# A minibinder interface on a bacterial PIN-family toxin

The target was a putative PIN-family toxin component of a bacterial toxin-antitoxin system, or possibly one domain of it.

Target sequence: MLKVVLDTNIIVSAVAFGRLPANILERAVEGEFINVTSDFILQEVETVLVKKFRWSIQDAQDVITLLLGFSELVKPQVQIVALDYPPDNHILECAIAGKADLIVTGDKKHLLPLKQYEGIRILSVGAFLDWINTVR

Starting minibinder, 68 residues: MDEDDPDTFARNFARFRERLAARYERRMARLARQGRPLSEREKVAYLMAKYGSSSPEFRRALRRLFGR

Structure prediction before any mutation:
Amino acid sequence: MLKVVLDTNIIVSAVAFGRLPANILERAVEGEFINVTSDFILQEVETVLVKKFRWSIQDAQDVITLLLGFSELVKPQVQIVALDYPPDNHILECAIAGKADLIVTGDKKHLLPLKQYEGIRILSVGAFLDWINTVR
Amino acid sequence: MDEDDPDTFARNFARFRERLAARYERRMARLARQGRPLSEREKVAYLMAKYGSSSPEFRRALRRLFGR
């Protein structure tokens, strides 16, 4: 089964705005791939929804509950210092700890330019959806 | 659709939850044919997606799932 890490903003976009990011989560629930996540990503999602979008703590916790229903939670044991932006290093840490095949991100500044990290491919939302729709 | 309206955010989240619940129902049907039960975490996530965490329906469904 394909293992994928979604960055924080993919998840936030899915639950707050819908569109293509929501379709990615729906496919994970269907079992088309395994969503791999970490406490760092879950805490970031909660923080963004509460602090930036002014959601109630309960609504943000509902999102965490939804995510845990279809995600594999990993606990990174190794610190990675590959990028100048520490939050993106935590995405890499999650991917390594979970033995992910892919990282899906909208980050054009740090993650996408890498193209891959230690055999883990890094794709945009559009590239990922094109790939999964073609392979089936 | 007024995506900048706070009521639009609430509607989007409710619609997203409804879509997830439908996906879970299809997945449950496939898993049942394979003899694979959903985990308690998956069942709770499904019920929360279907009913919302603050609804009386959610609380009733949790009681049926765990208590009876």

The site was mostly helical. Target V15, A16, F17, F53 and W55 formed a nonpolar patch that continued through L25, V29 and L66, bordered by acidic E26, E30 and D62. Binder helix 1 supplied most contacts, while helix 2 approached target D62 and L68.

All structures and binding effects were computed rather than measured. Each variant was compared with the baseline, the best design up to that point, and its substitutions were carried forward only where stated.

## Contacts around target V29 and L68

For this binder, Y24R was predicted to hinder binding severely. The tyrosine in helix 1 had rested against target V29, whereas the variant could not be placed reliably. A flexible, charged arginine was probably a poor replacement for a ring on this nonpolar surface.

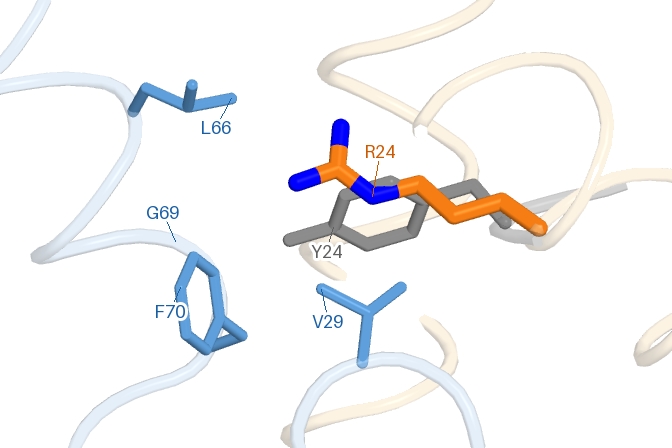
Y24R near target V29, L66, G69 and F70, with the old side chain gray, the new one orange and target residues blue. Dashes in these pictures mark polar contacts in a single prediction; the description keeps to bonds found in a majority of the models.

The R41M mutant looked like a wash in the prediction. In helix 2, a hydrogen bond to the target L68 backbone gave way to nonpolar contact with the same residue. Binder Y24 gained contacts with target L66 and G69, while binder R30 lost its salt bridge to target E30, so the changes may have cancelled.

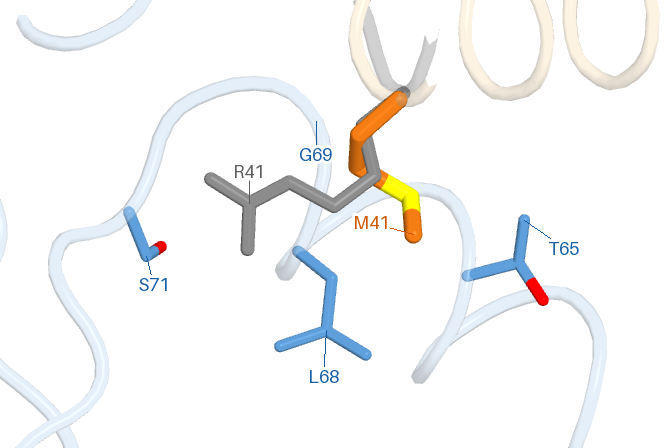
R41M beside target T65, L68, G69 and S71.

In complex with the target, E3R/R23H/R41Y was computed to reduce affinity sharply. It replaced the binder's salt-bridge partners for target R19, E26 and E30, along with its hydrogen-bond donor to the L68 backbone. No dependable binding arrangement emerged, and the damage could not be assigned to one substitution.

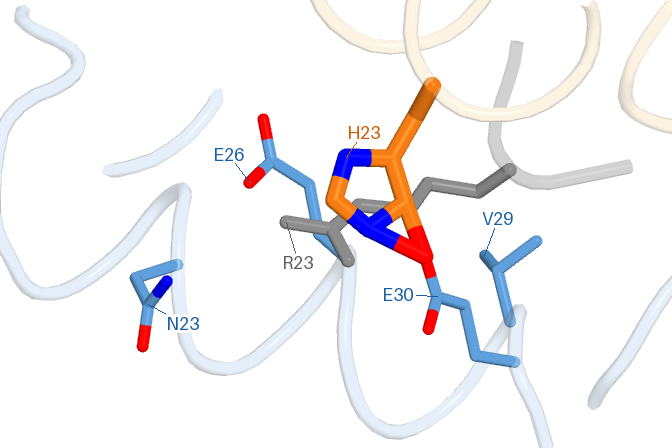
R23H beside target N23, E26, V29 and E30.

R19N/L20K/R23K was also expected to hinder binding severely, and again the binder's position was uncertain. All three original side chains had touched target E26, and L20 had also covered target V29 and L66. Placing a charge in that nonpolar seat was a plausible cause, although it was not tested alone.

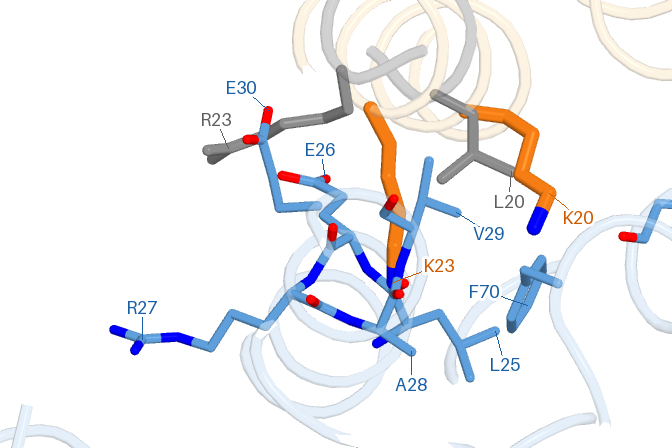
R23K and L20K near target E26, V29, E30 and L66, with the variant laid onto the earlier design's pose.

## The flanks at target L66, F17 and D62

The A49V mutant looked like a step backward in the modelling. Alanine in helix 2 had only grazed target L66, and valine made fuller contact. That gain did not explain the outcome, though a branched side chain may have crowded the helix.

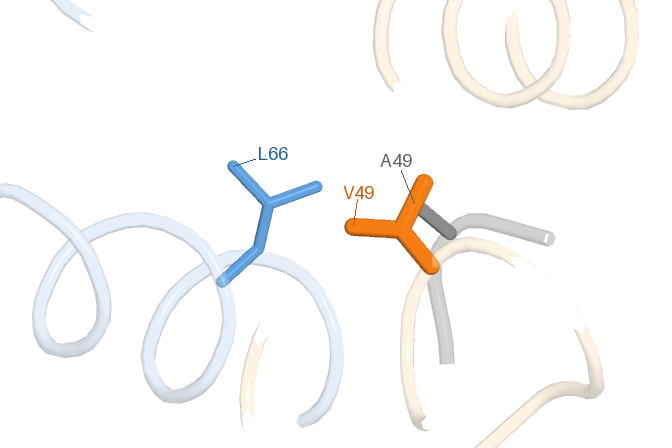
A49V beside target L66.

For the complex, E3W/R17S was a predicted affinity-reducing change. Position 3, in the amino-terminal loop, exchanged its salt bridge with target R19 for contact with target F17. Position 17 remained at the fringe of target L66, and the contribution of each substitution was unresolved.

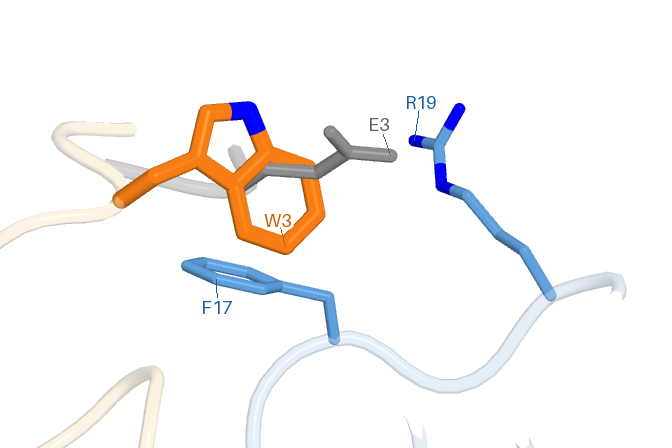
E3W near target F17 and R19.

F9E was predicted to be binding-neutral. Early in helix 1, the phenylalanine had lain against target F17, whereas glutamate accepted a hydrogen bond from target W55. The polar interaction may have compensated for the lost ring.

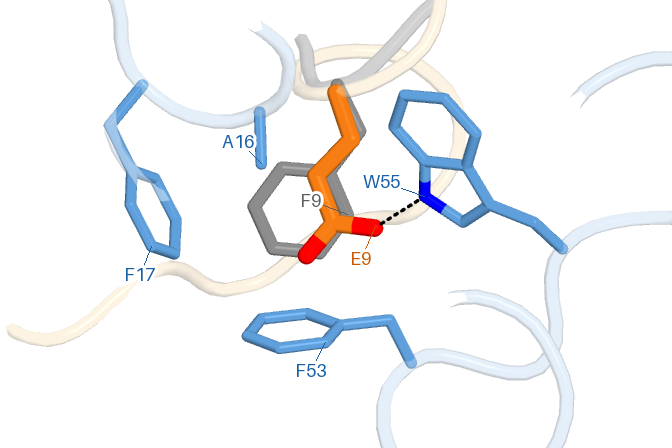
F9E among target A16, F17, F53 and W55.

The F9L mutant likewise looked like a computed draw. Leucine kept the contact with target F17 and added A16 and F53, but touching more of the patch brought no evident advantage.

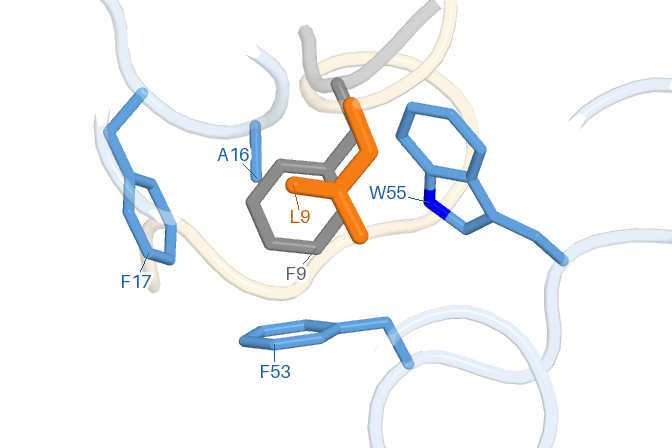
F9L among target A16, F17, F53 and W55.

In the modelled complex, S53Y reduced affinity. This loop serine had hydrogen-bonded to target D62, while tyrosine merely leaned against it. Binder R41 gained a hydrogen bond to the target S71 backbone, yet the outcome suggested that the carboxylate preferred a small polar partner.

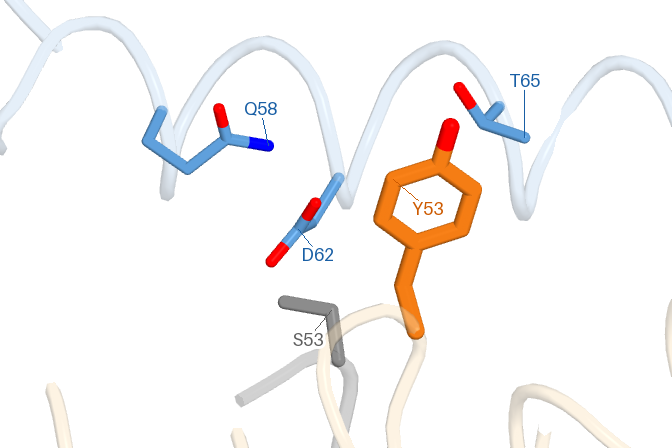
S53Y near target Q58, D62 and T65.

## Helix 1 and the loop before it

For this binder, R19V was expected to leave binding about unchanged. Valine touched target E26 as arginine had, suggesting that the charge was dispensable. Elsewhere, binder Y24 gained contacts with target L66 and G69, binder R41 settled against L68, and binder R30 lost its salt bridge.

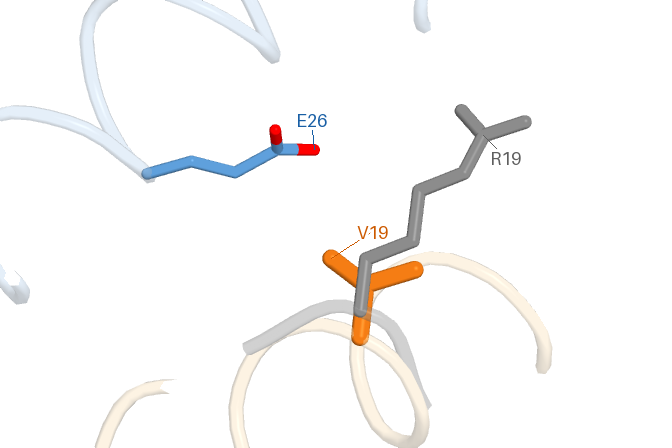
R19V beside target E26.

The L20M/R23F mutant looked like a setback in the prediction. Methionine retained target V29 and L66, and phenylalanine retained V29 and E30, but neither reached E26. The salt bridges from position 23 disappeared, as did the hydrogen bond from binder R27 to the target V29 backbone. These losses may have acted together.

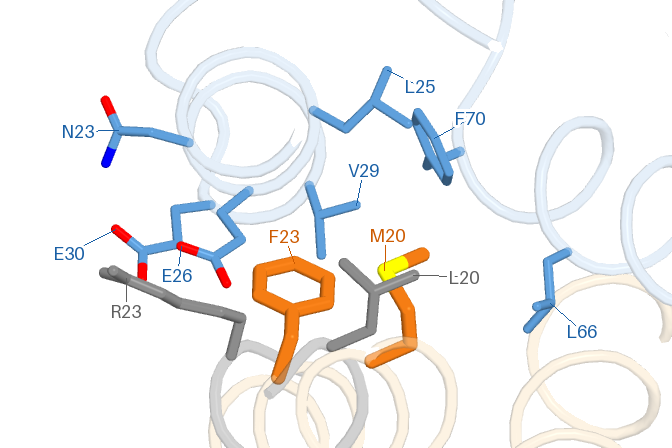
R23F and L20M near target E26, V29, E30 and L66.

Against this target, F9V was computed to be affinity-neutral. Valine touched target A16 and W55 instead of F17, and binder L20 lost contact with target L66. Position 9 thus appeared tolerant of both size and polarity.

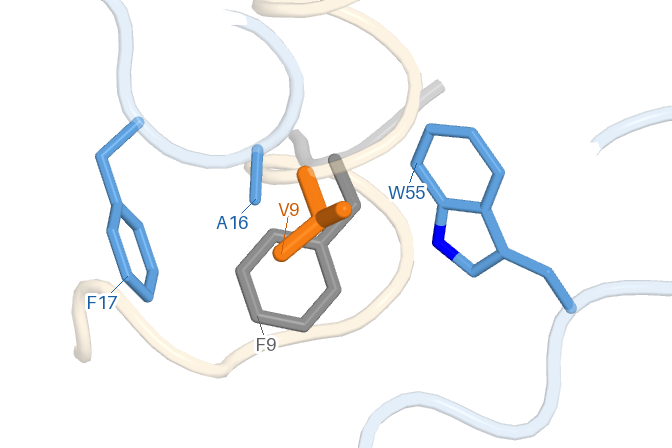
F9V near target A16, F17 and W55.

E3D was predicted to make little difference to binding. The shorter aspartate held no lasting target contact, and binder L20 again drew away from target L66. The original salt bridge to target R19 therefore seemed to contribute little.

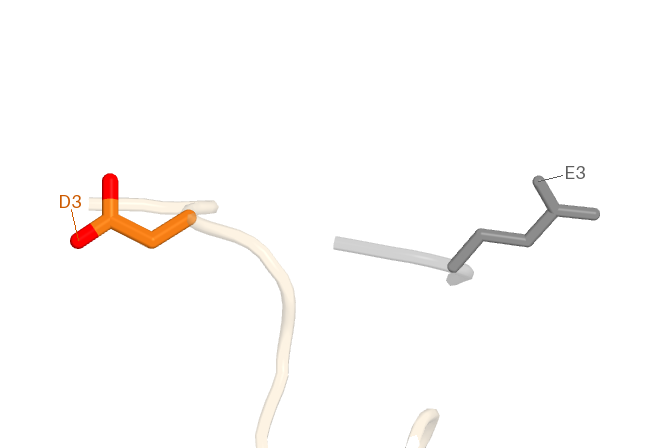
E3D, with the old binder laid onto the new pose and no target residue close enough to be drawn.

The D4F/F9Q mutant looked like an improvement in the modelling and became the baseline. The loop aspartate had made no stable contact, whereas phenylalanine lay against target F17 and F53. Glutamine kept F17, added A16 and F53, and hydrogen-bonded to target W55. Earlier neutral results at position 9 made the new ring an attractive explanation, but neither substitution was isolated.

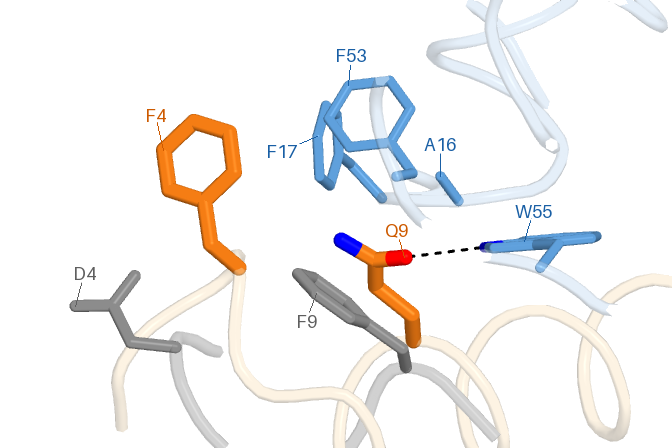
F9Q and D4F among target A16, F17, F53 and W55.

On this background, F16L/R19Y/Y24Q was a strongly affinity-reducing change by prediction. Leucine kept target V15 but lost A22 and L25, while tyrosine at position 19 still touched E26. Glutamine gave up target V29 and a hydrogen bond to the G69 backbone, barely reaching that glycine. Binder Q9, L20 and R23 also lost contacts, despite gains by helix 2 at target T65. Removing both original rings probably loosened the fit of helix 1.

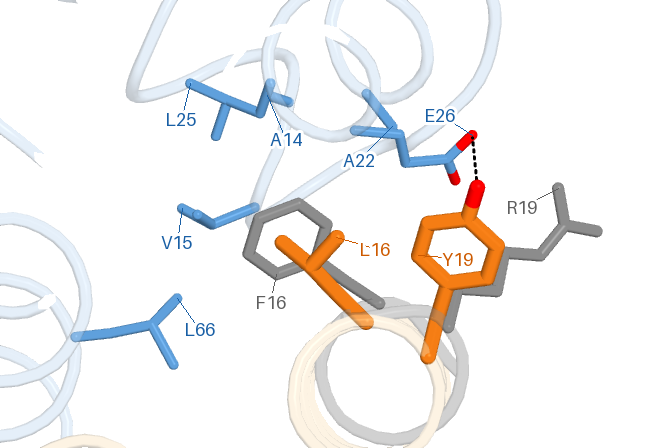
F16L and R19Y near target V15, A22, L25 and E26.

## Helix 2 and the edges of the site

For this binder, M48V was predicted to help binding, and it joined the baseline. Valine kept methionine's contacts with target D62 and L66 and added T65. The binder S53 backbone gained a hydrogen bond to D62, binder F13 shifted from target D62 to D59, and binder R30 lost its salt bridge. The compact side chain may have let helix 2 seat more snugly.

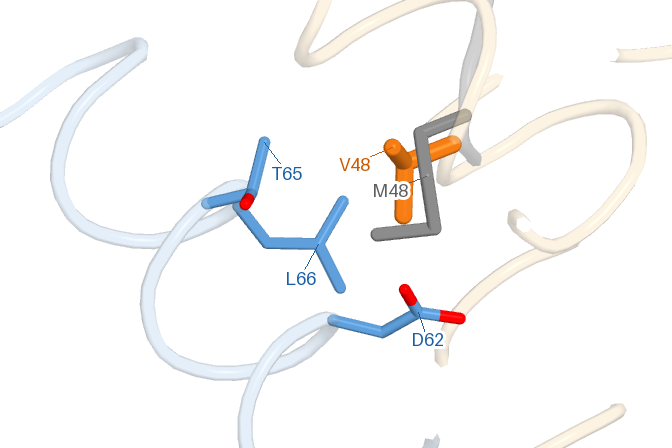
M48V against target D62, T65 and L66.

The E3L/R23Y mutant looked like a wash computationally. Leucine kept contact with target F17 but lost the salt bridge to target R19. Tyrosine surrendered the salt bridges to target E26 and E30, yet still touched V29 and E30 and hydrogen-bonded to the V29 backbone. Amid other shifts along helix 1, binder R19 paired with target E26. Such compensation may explain why R23 was replaceable here.

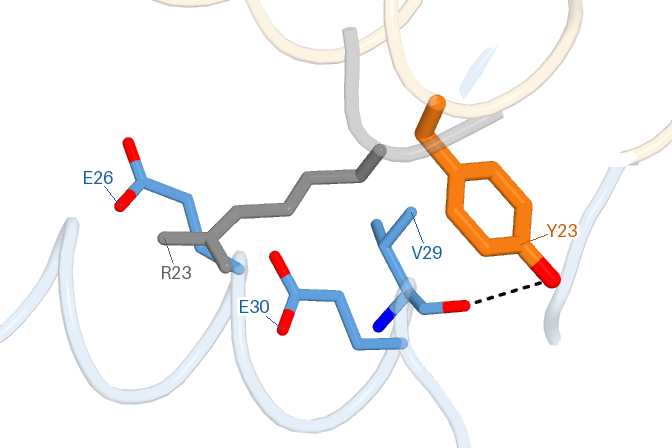
R23Y beside target E26, V29 and E30.

In the complex, Q9M/R27V/R41M was a predicted affinity-enhancing change, and all three substitutions entered the baseline. M9 retained target A16, F17 and F53 without the hydrogen bond to W55. Position 27 traded a hydrogen bond to the target V29 backbone for contact with E30, M41 stayed against target L68, and binder R30 regained its salt bridge. R41M alone had been neutral on the starting design, but the source of this gain remained uncertain.

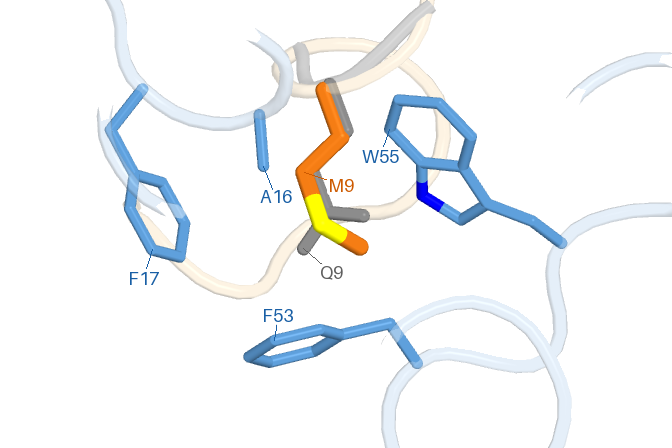
Q9M among target A16, F17, F53 and W55.

R30H was expected to hinder binding. Arginine in helix 1 had formed both a salt bridge with target E30 and a hydrogen bond to its backbone, while the shorter histidine held no persistent contact. Earlier variants had lost the salt bridge without penalty, so the backbone bond, or losing both together, probably mattered.

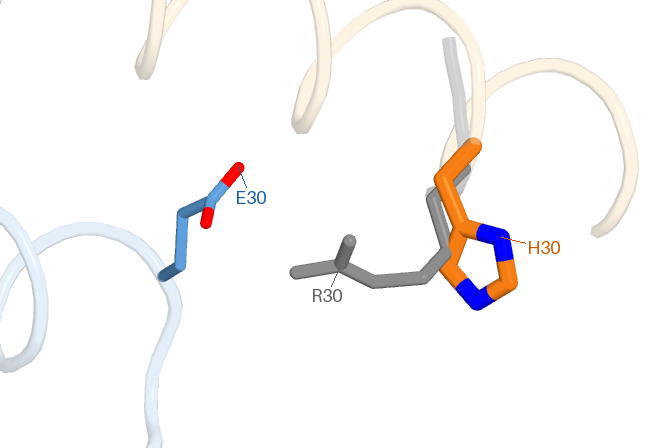
R30H near target E30.

## The interface as a whole

The best design carried D4F/F9M/R27V/R41M/M48V. It was predicted to bind far better than the starting design, with a confidently modelled interface.

Final sequence: MDEFDPDTMARNFARFRERLAARYERVMARLARQGRPLSEMEKVAYLVAKYGSSSPEFRRALRRLFGR

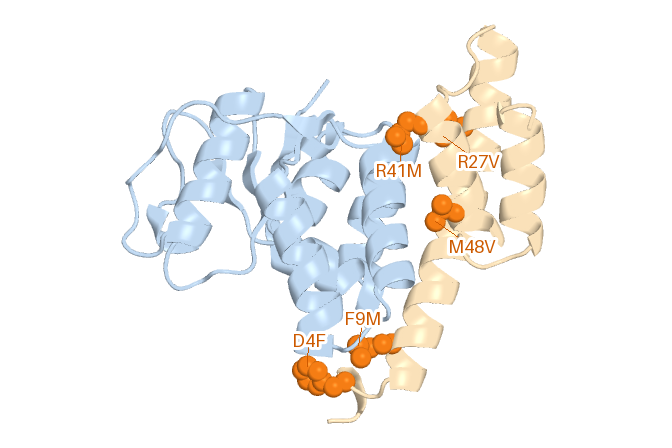
The whole final complex, with the target pale blue, the binder pale orange and side chains that differ from the start as orange spheres.

The predictions favored a continuous nonpolar face on the binder. F4 and M9 covered the target F17/F53 patch, F13 reached target V15, W55, V63 and L66, and F16, L20 and Y24 extended the cover across target L25 and V29. Position 13 was never varied, and positions 16 and 20 changed only in combinations, so their individual importance remained an inference. In helix 2, compact side chains were favored, with valine at 48 and alanine at 49.

At the acidic border, the predictions favored a long arginine at binder position 30 for target E30 and a small hydrogen-bonding serine at 53 for target D62. Position 23 was served by arginine, or in one combination by tyrosine, while positions 3, 9, 19 and 41 allowed some freedom. The changes to avoid were those that removed the rings at 16 and 24, put charge at 20 or 24, added bulk at 49 or 53, or shortened the reach of position 30.